Minibinder edits against a NACHT C-terminal Alpha/Beta domain-containing protein

The target is a NACHT C-terminal Alpha/Beta domain-containing protein from Microcoleaceae.

Target sequence: MGFRSYPDFYRAWHGLTETSPLIQTLNLAQLPQILQAQLIETNLHQTLQLLCIDGSKFDNRDNPAADIYLQLVKKHHCPKSTEGTPRTLTELKIYWQLLDWEKHPILIFYEEAKPQGFSQTFLDSLTRFEATICVITHSPHPTIPTFSPQDPHLIQTIMTWLQRTILET

Starting binder sequence: NKLSPEMNRKFGSFIVQLAPYMGLSVDEIIDEIKRLKKANLKEAKKILLEFIDEAAKAPAKSDEERRDIIIKTKKYKVEVLEEFKGQ

Structure prediction before any mutation:
Amino acid sequence: MGFRSYPDFYRAWHGLTETSPLIQTLNLAQLPQILQAQLIETNLHQTLQLLCIDGSKFDNRDNPAADIYLQLVKKHHCPKSTEGTPRTLTELKIYWQLLDWEKHPILIFYEEAKPQGFSQTFLDSLTRFEATICVITHSPHPTIPTFSPQDPHLIQTIMTWLQRTILET
Amino acid sequence: NKLSPEMNRKFGSFIVQLAPYMGLSVDEIIDEIKRLKKANLKEAKKILLEFIDEAAKAPAKSDEERRDIIIKTKKYKVEVLEEFKGQ
């Protein structure tokens, strides 16, 4: 099953990408909105819930548990933890397990501004998280799905991965 | 049927709070939370009361820990029994 190509849509929204050291590259600030529109267009929004987590301002790159939690509560309307803000990814993992989902939650880590990449320590921690996860980053990981932020077909790549993930569940 | 999501989170937090006294690993804690989420009301009551009773037997490492165990297990047991009073 294929999607319509998005290169024309991408170019119309973000303009030309250059390799200059200046900040003329496309940013991913609209990635959650674009993906949500694609879910609606393909009717996947009835079974999936996107939880896009911006990593561009993580205070502690190796242990961003508190930052992830705050985005879950404030941006994604998850209930506040009865245990307080998780201070470690282990505590976040427990909090995650206490949540109930009407739709299949999909965690997508991206950097909406000035991407620095995600630490390998953080990515290794995600392997022990019982969730459907992908990360928009240049750094490959042996088990966590990673997709390049500079992929000209990034939206289609993510949507193909989502559809494959649904079929395998 | 099953506990509401709110009650599952509340009683799941009892498991999280008591598990360290019992020396449970993170994976064991998560397994207990999963058991509670899958259980019908009769099973959920049994799971919670048995877990609280086992925590109450845990050997304390200090007088402060012993006091904490007693306070929490008594409080949590009352709250579980109140929730399941009509079950």
């Amino acid at each position: 099953m294929g999607f319509r190509s998005y290169p024309d849509f991408y170019r119309a929204w973000h303009g030309l990408t250059e390799t200059s050291p200046l900040i003329q590259t496309l940013n991913l600030a609209q990635l959650p909105q674009i993906l949500q529109a694609q879910l609606i267009e393909t009717n996947l929004h009835q079974t999936l819930q996107l939880l896009c987590i911006d990593g561009s301002k993580f205070d502690n790159r190796d242990n961003p548990a508190a930052d992830i939690y705050l985005q879950l509560v404030k941006k994604h309307h998850c209930p506040k933890s009865t245990e307080g803000t998780p201070r470690t990814l282990t505590e976040l993992k427990i909090y995650w397990q206490l949540l109930d989902w009407e739709k299949h939650p999909i965690l997508i880590f991206y950097e909406e501004a000035k991407p620095q990449g995600f630490s390998q320590t953080f990515l290794d921690s995600l392997t022990r998280f019982e969730a459907t996860i992908c990360v928009i980053t240049h750094s490959p990981h042996p088990t966590i799905p990673t997709f390049s932020p500079q992929d000209p077909h990034l939206i289609q790549t993510i949507m193909t991965w989502l559809q494959r993930t649904i079929l395998e569940t | 049927n099953k506990l509401s999501p709110e009650m599952n989170r509340k009683f799941g937090s009892f498991i999280v709070q008591l598990a360290p006294y019992m020396g449970l690993s993170v994976d064991e804690i998560i397994d207990e939370i999963k058991r509670l989420k899958k259980a019908n009301l009769k099973e959920a009551k049994k799971i919670l009361l048995e877990f609280i009773d086992e925590a109450a037997k845990a050997p304390a490492k200090s007088d402060e820990e012993r006091r904490d165990i007693i306070i929490k297990t008594k409080k949590y047991k009352v709250e579980v029994l109140e929730e399941f009073k009509g079950q």

All structures and outcomes here are computational predictions, assessed at the binding interface rather than measured.

Variant 1. What does K37Y, in the binder's helix 2, do to the starting design? Result: Predicted affinity falls sharply. Lys37 hydrogen-bonds to the backbone of the target's Gln97 and Leu99 and forms a salt bridge with its Asp100. With tyrosine, no reliable complex is modelled. A bulky, uncharged ring probably cannot replace a flexible amine among these oxygen atoms. The starting design remains the current lead.

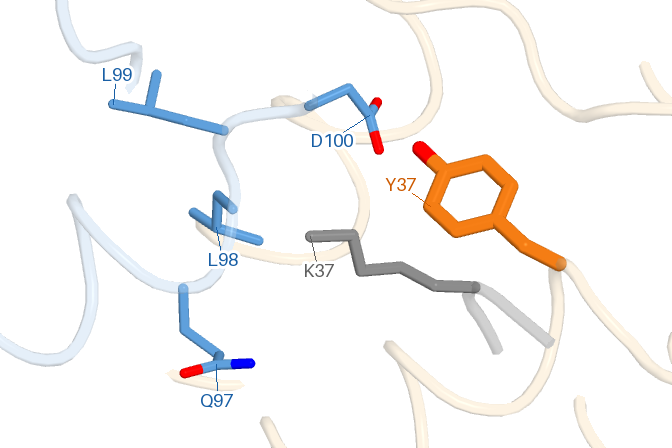
K37Y overlaid on the earlier pose beside target Gln97, Leu98, Leu99 and Asp100, with the old side chain gray, the new one orange and target residues blue. These views use one predicted model apiece and draw its polar contacts as dashes; a bond that most other predictions lack is treated as absent in the text.

Variant 2. How do P5E and V16A in helix 1 fare alongside I30R and K34N in helix 2? Result: A large predicted loss, with no dependable binding pose. In the current lead, Pro5 rests on the target's Asp100, Val16 on its Glu83 and Ile94, and Ile30 on its Lys93 and Gln97, while Lys34 pairs with its Glu130. The edits risk repulsion near Asp100 and Lys93, shrink a hydrophobic side chain and remove a paired charge, but their effects cannot be separated. None is kept.

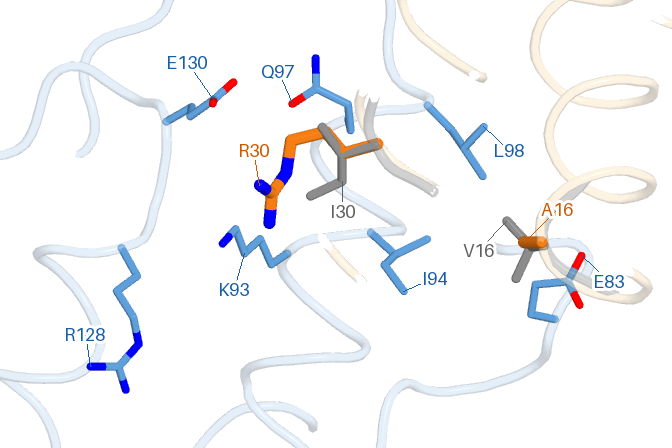
I30R and V16A overlaid on the earlier pose, near target Glu83, Lys93, Ile94, Gln97 and Leu98.

Variant 3. What happens with Q17R in helix 1? Result: Predicted affinity rises. Gln17 lies against the target's Glu83 and hydrogen-bonds to it. Arginine keeps the packing and forms a salt bridge, which suggests that this acidic loop residue prefers a positive partner. Although the binder's Val16 loses touch with the target's Ile94, this variant becomes the current lead.

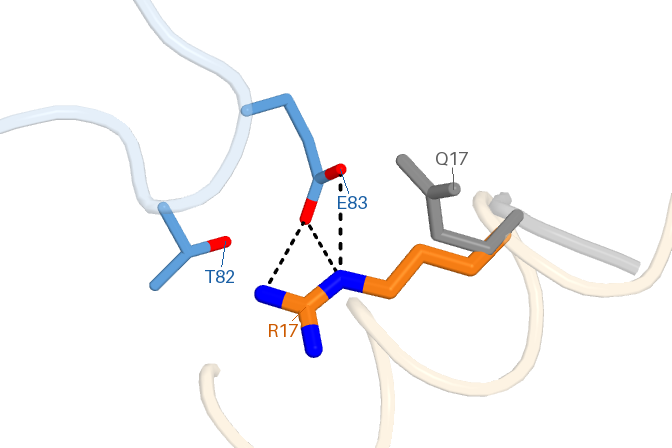
Q17R beside target Thr82 and Glu83.

Variant 4. What about S13R, one turn earlier in the same helix? Result: This variant is predicted to bind far worse. Ser13 only grazes the target's Thr82, Glu83 and Leu98, and with arginine there the binder finds no convincing placement. Despite the nearby negative charge, the space may be too tight for so long a side chain. Ser13 stays.

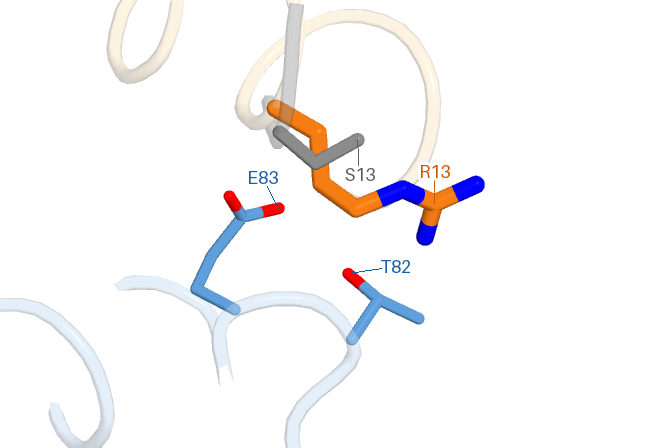
S13R beside target Thr82 and Glu83.

Variant 5. How do R9E, G12S and V16Y in helix 1 combine with I33V in helix 2? Result: Predicted affinity is much lower, and the pose is uncertain. In the current lead, Arg9 lies on the target's Pro79, Gly12 skims its Leu98, Val16 meets its Glu83, and Ile33 sits against its Gln97 and Leu98. Added bulk at 12 and 16, a reversed charge at 9 or reduced packing at 33 could each contribute. The set is dropped.

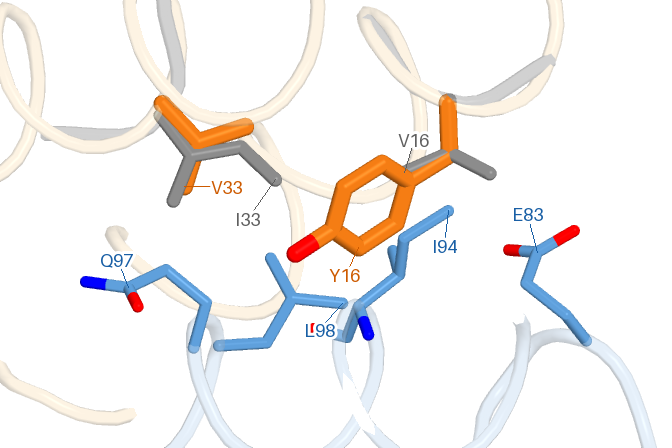
V16Y and I33V overlaid on the earlier pose, near target Glu83, Ile94, Gln97 and Leu98.

Variant 6. What follows from M7E and N8F in helix 1? Result: The pair is predicted to strengthen binding. Position 7 has no lasting target contact with either residue. Asn8 only brushes the target's Asp100, whereas Phe8 settles against its Leu98. The binder's Val16 also regains the target's Ile94, while Lys37 gives up its salt bridge to the target's Asp100. Covering a leucine with an aromatic ring is a plausible benefit, though neither edit is tested alone. Both enter the current lead.

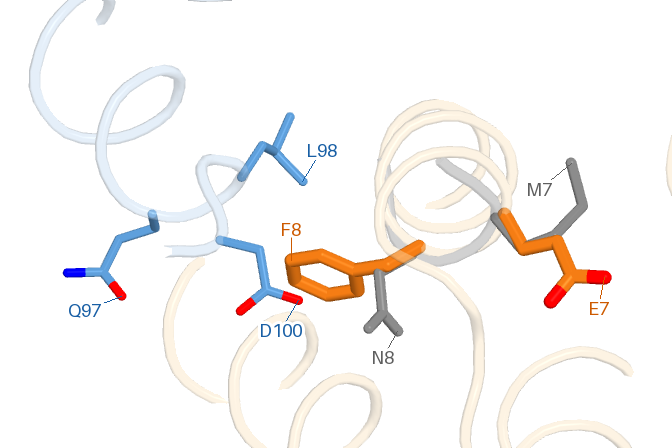
N8F and M7E, with target Gln97, Leu98 and Asp100.

Variant 7. What is the effect of R9S, V16L, R17N and K34R together? Result: Predicted affinity falls steeply, and no trustworthy complex emerges. The binder's Arg17 had paired with the target's Glu83 and hydrogen-bonded to its Thr82 backbone, a role that short, neutral asparagine seems ill suited to fill. The other edits alter the residues meeting the target's Pro79 (position 9), Glu83 and Ile94 (16), and Glu130 (34), so the cause is unresolved. The current lead stands.

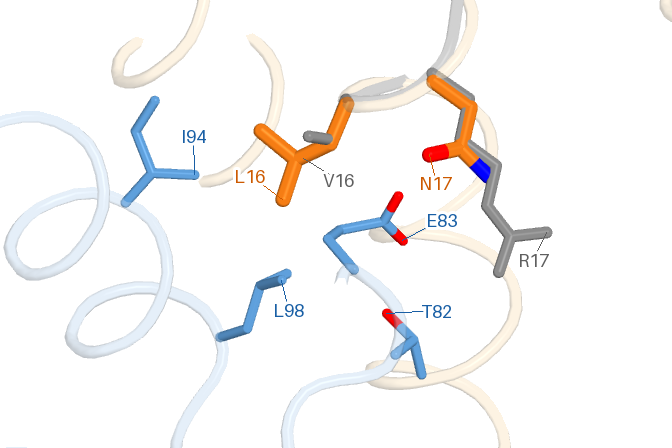
V16L and R17N overlaid on the earlier pose, near target Thr82, Glu83, Ile94 and Leu98.

Variant 8. How does I29K in helix 2 compare with the current lead? Result: Predicted affinity is about the same. Ile29 makes no persistent target contact here, while Lys29 lies against the target's Ile94, presumably through its hydrocarbon stem. The binder's Ile30 also picks up that residue, and Val26 lets go of it. Packing appears to be redistributed without net benefit, and the edit is not adopted.

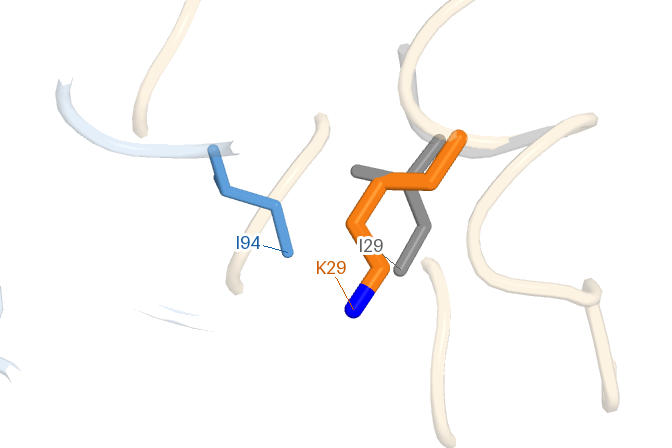
I29K beside target Ile94.

Variant 9. What do R9K in helix 1 and K37E in helix 2 do? Result: They are predicted to weaken binding greatly, leaving the pose in doubt. Arg9 had rested on the target's Pro79, and Lys37 had hydrogen-bonded to its Leu99 backbone. Glutamate cannot donate that bond and would bring negative charge near the target's Asp100. It is the likelier culprit, although the milder R9K is not ruled out. Neither is retained.

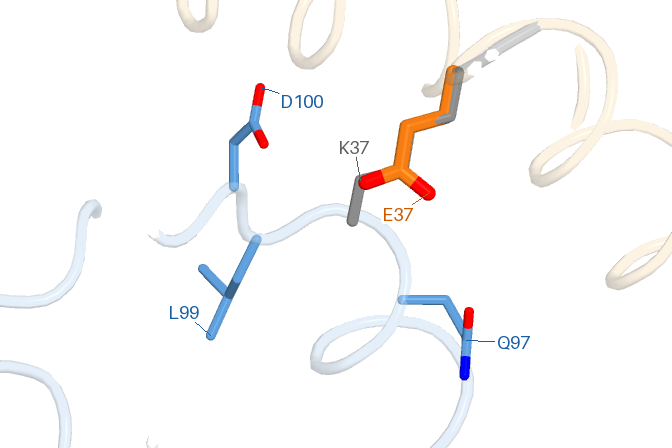
K37E overlaid on the earlier pose, near target Gln97, Leu99 and Asp100.

Variant 10. How does the binder respond to P5A, V16Y, I30L and K37T? Result: There is a large predicted loss, with no reliable pose to inspect. These positions had met the target's Asp100 (5), Glu83 and Ile94 (16), Lys93 and Gln97 (30), and Leu99 backbone (37). Tyrosine may crowd the space that valine fills, and threonine probably lacks lysine's reach, but no single edit can be blamed. All are discarded.

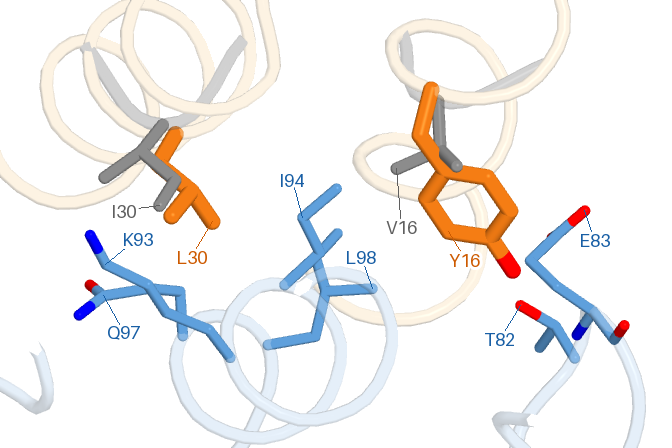
V16Y and I30L overlaid on the earlier pose, near target Glu83, Lys93, Ile94 and Gln97.

Variant 11. What comes of F8Q, R9K and S13T in helix 1, plus V26I in helix 2? Result: Predicted affinity is far lower, and the binder's placement is unclear. In the current lead, Phe8 covers the target's Leu98, Arg9 its Pro79, Ser13 its Thr82, and Val26 its Thr90 and Ile94. Glutamine gives up the hydrophobic ring, while the extra carbon at 13 or 26 may strain a close fit. These explanations remain untested, and the current lead is unchanged.

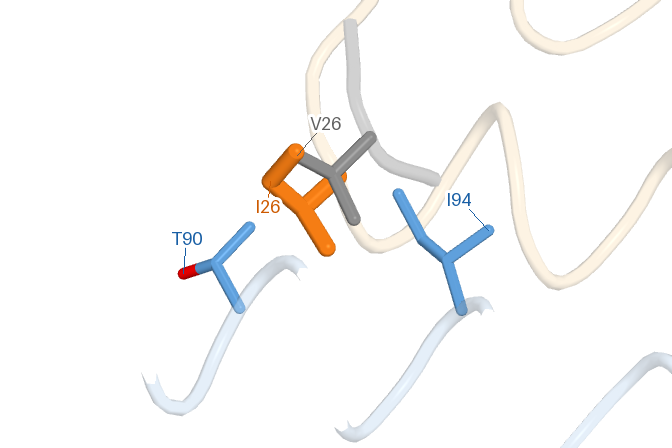
V26I beside target Thr90 and Ile94.

Variant 12. What does R17Q do in the current lead? Result: Predicted affinity falls. Glutamine still lies against the target's Glu83 and hydrogen-bonds to it, but arginine's salt bridge and its bond to the target's Thr82 backbone are gone. This mirrors variant 3 and supports the inference that a long, positive side chain suits this loop. Arg17 stays.

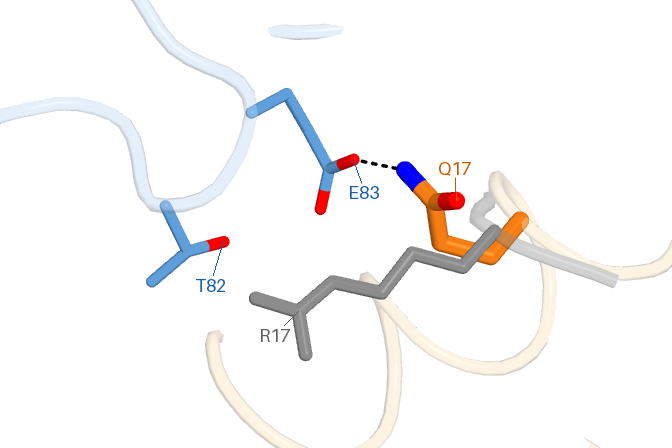
R17Q beside target Thr82 and Glu83.

Variant 13. How do G12S, R17N and K34R fare with A55Y in helix 3? Result: The combination is predicted to bind much worse and yields no credible pose. Gly12 had lightly touched the target's Leu98, Arg17 had engaged its Thr82 and Glu83, and Lys34 its Glu130, while Ala55 had no regular contact. Losing Arg17 probably contributes, given variant 12, but this loss is larger and the other edits may share in it. None carries forward.

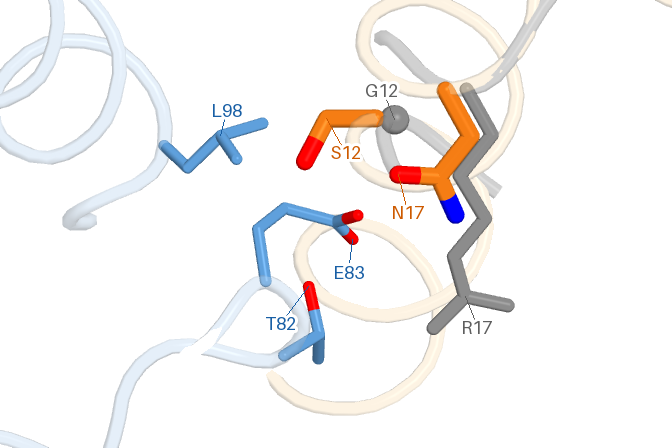
R17N and G12S overlaid on the earlier pose, near target Thr82, Glu83 and Leu98.

Variant 14. What happens when P5H, F8L, V16Y and V26L are combined? Result: Predicted affinity drops heavily, and the modelled complex is unreliable. The edits reshape side chains that sit on the target's Asp100 (5), Leu98 (8), Glu83 and Ile94 (16), and Thr90 and Ile94 (26). Every variant containing V16Y has lost its pose, which hints at limited room there, though that edit never appears alone. The current lead holds.

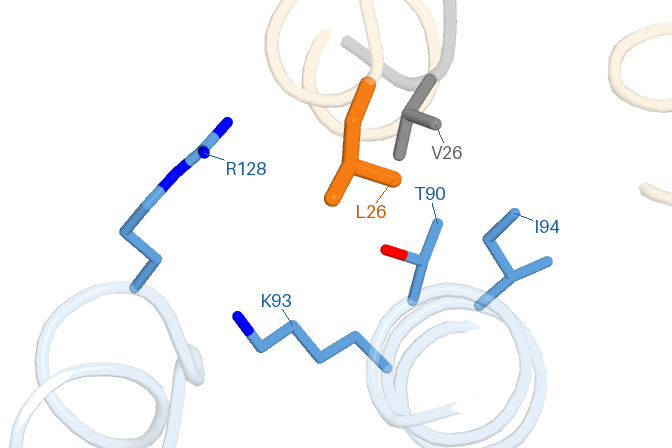
V26L near target Thr90, Lys93, Ile94 and Arg128.

Variant 15. What is the effect of S25D in a binder loop, with I70T, V78E and F84L in helix 4? Result: A predicted gain. None of these positions keeps a contact with the target before or after, so the contacts do not explain it. An indirect effect on the binder's fold or overall charge is possible, but no edit can be singled out. All are carried into the current lead.

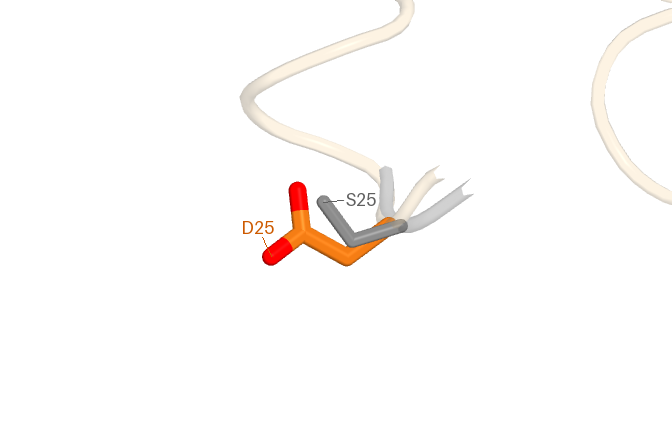
S25D, with no target residue close enough to be drawn.

Variant 16. What do D27S and I30V do in helix 2? Result: Together they are predicted to weaken binding severely. Asp27 forms a salt bridge with the target's Lys93, whereas serine makes no lasting contact. Ile30 lies against the target's Lys93 and Gln97, but the shorter valine reaches only Gln97. Both positions thus release the same lysine, which likely explains the loss. The pair is rejected.

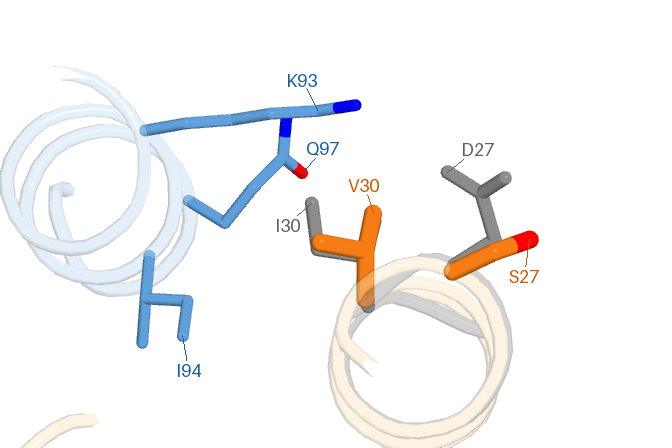
I30V and D27S near target Lys93, Ile94 and Gln97.

Variant 17. What does I30V do by itself? Result: Predicted affinity is lower. Valine again keeps the target's Gln97 and loses its Lys93, and an added hydrogen bond from the binder's Lys37 to the target's Gln97 backbone does not compensate. Isoleucine's extra carbon appears useful. Because the loss is smaller than in variant 16, Asp27 probably contributes in its own right. Ile30 stays.

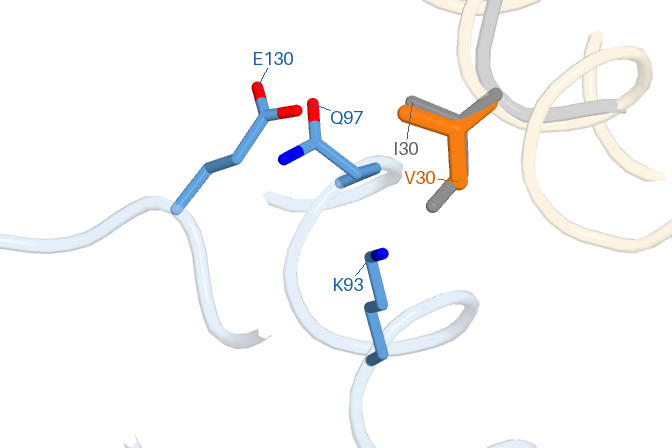
I30V near target Lys93, Gln97 and Glu130.

Variant 18. How do F8H in helix 1 and I30A in helix 2 fare? Result: Predicted affinity falls a long way. Like phenylalanine, His8 lies on the target's Leu98, and it adds a hydrogen bond to the target's Asp100. The binder's Arg9 also reaches that leucine, and its Lys37 pairs with that aspartate again. Ala30, however, keeps only the target's Gln97 and loses its Lys93. Lost hydrophobic packing may outweigh the new contacts, though each edit's share is unknown. Neither is kept.

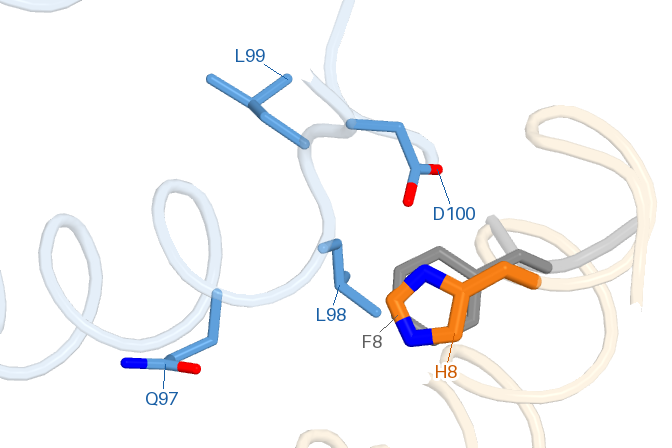
F8H near target Gln97, Leu98, Leu99 and Asp100.

The best design overall is variant 15, which carries M7E, N8F, Q17R, S25D, I70T, V78E and F84L. It is predicted to bind far better than the starting design, with a confidently modelled interface.

Final binder sequence: NKLSPEEFRKFGSFIVRLAPYMGLDVDEIIDEIKRLKKANLKEAKKILLEFIDEAAKAPAKSDEERRDITIKTKKYKEEVLEELKGQ

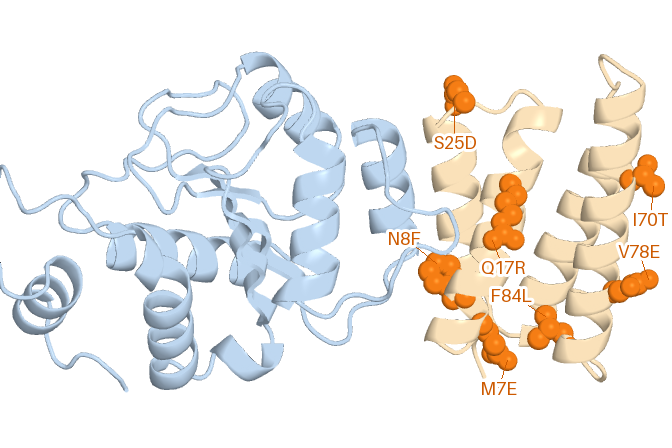
The whole final complex, with the target pale blue, the binder pale orange and side chains that differ from the start as orange spheres.

What does this target want from a binder? The predictions favor hydrophobic side chains from helices 1 and 2 along the target helix running from Thr90 to Leu98. The binder's Phe8 and Ile33 cover the target's Leu98, while Val16, Val26 and Ile29 surround its Ile94, with position 29 also tolerating lysine. Position 30 does better with isoleucine, which spans the target's Lys93 and Gln97, than with valine. The binder's Pro5 and Arg9 add packing on the target's Asp100 and Pro79.

Around this patch, the predictions favor complementary charges: the binder's Arg17 for the target's Glu83 and Thr82 backbone, Asp27 for its Lys93, and Lys37 for its Leu99 backbone near Asp100. Lys34 pairs with the target's Glu130, though it is never edited alone.

The predictions argue against arginine at 13, tyrosine at 37, glutamine in place of Arg17 and smaller residues at 30. Tyrosine at 16 and glutamate at 37 also look unfavorable, on evidence from combined edits only. Every variant that changes several contacting residues at once is predicted to bind far worse, so the predictions favor preserving this interface and adjusting it sparingly.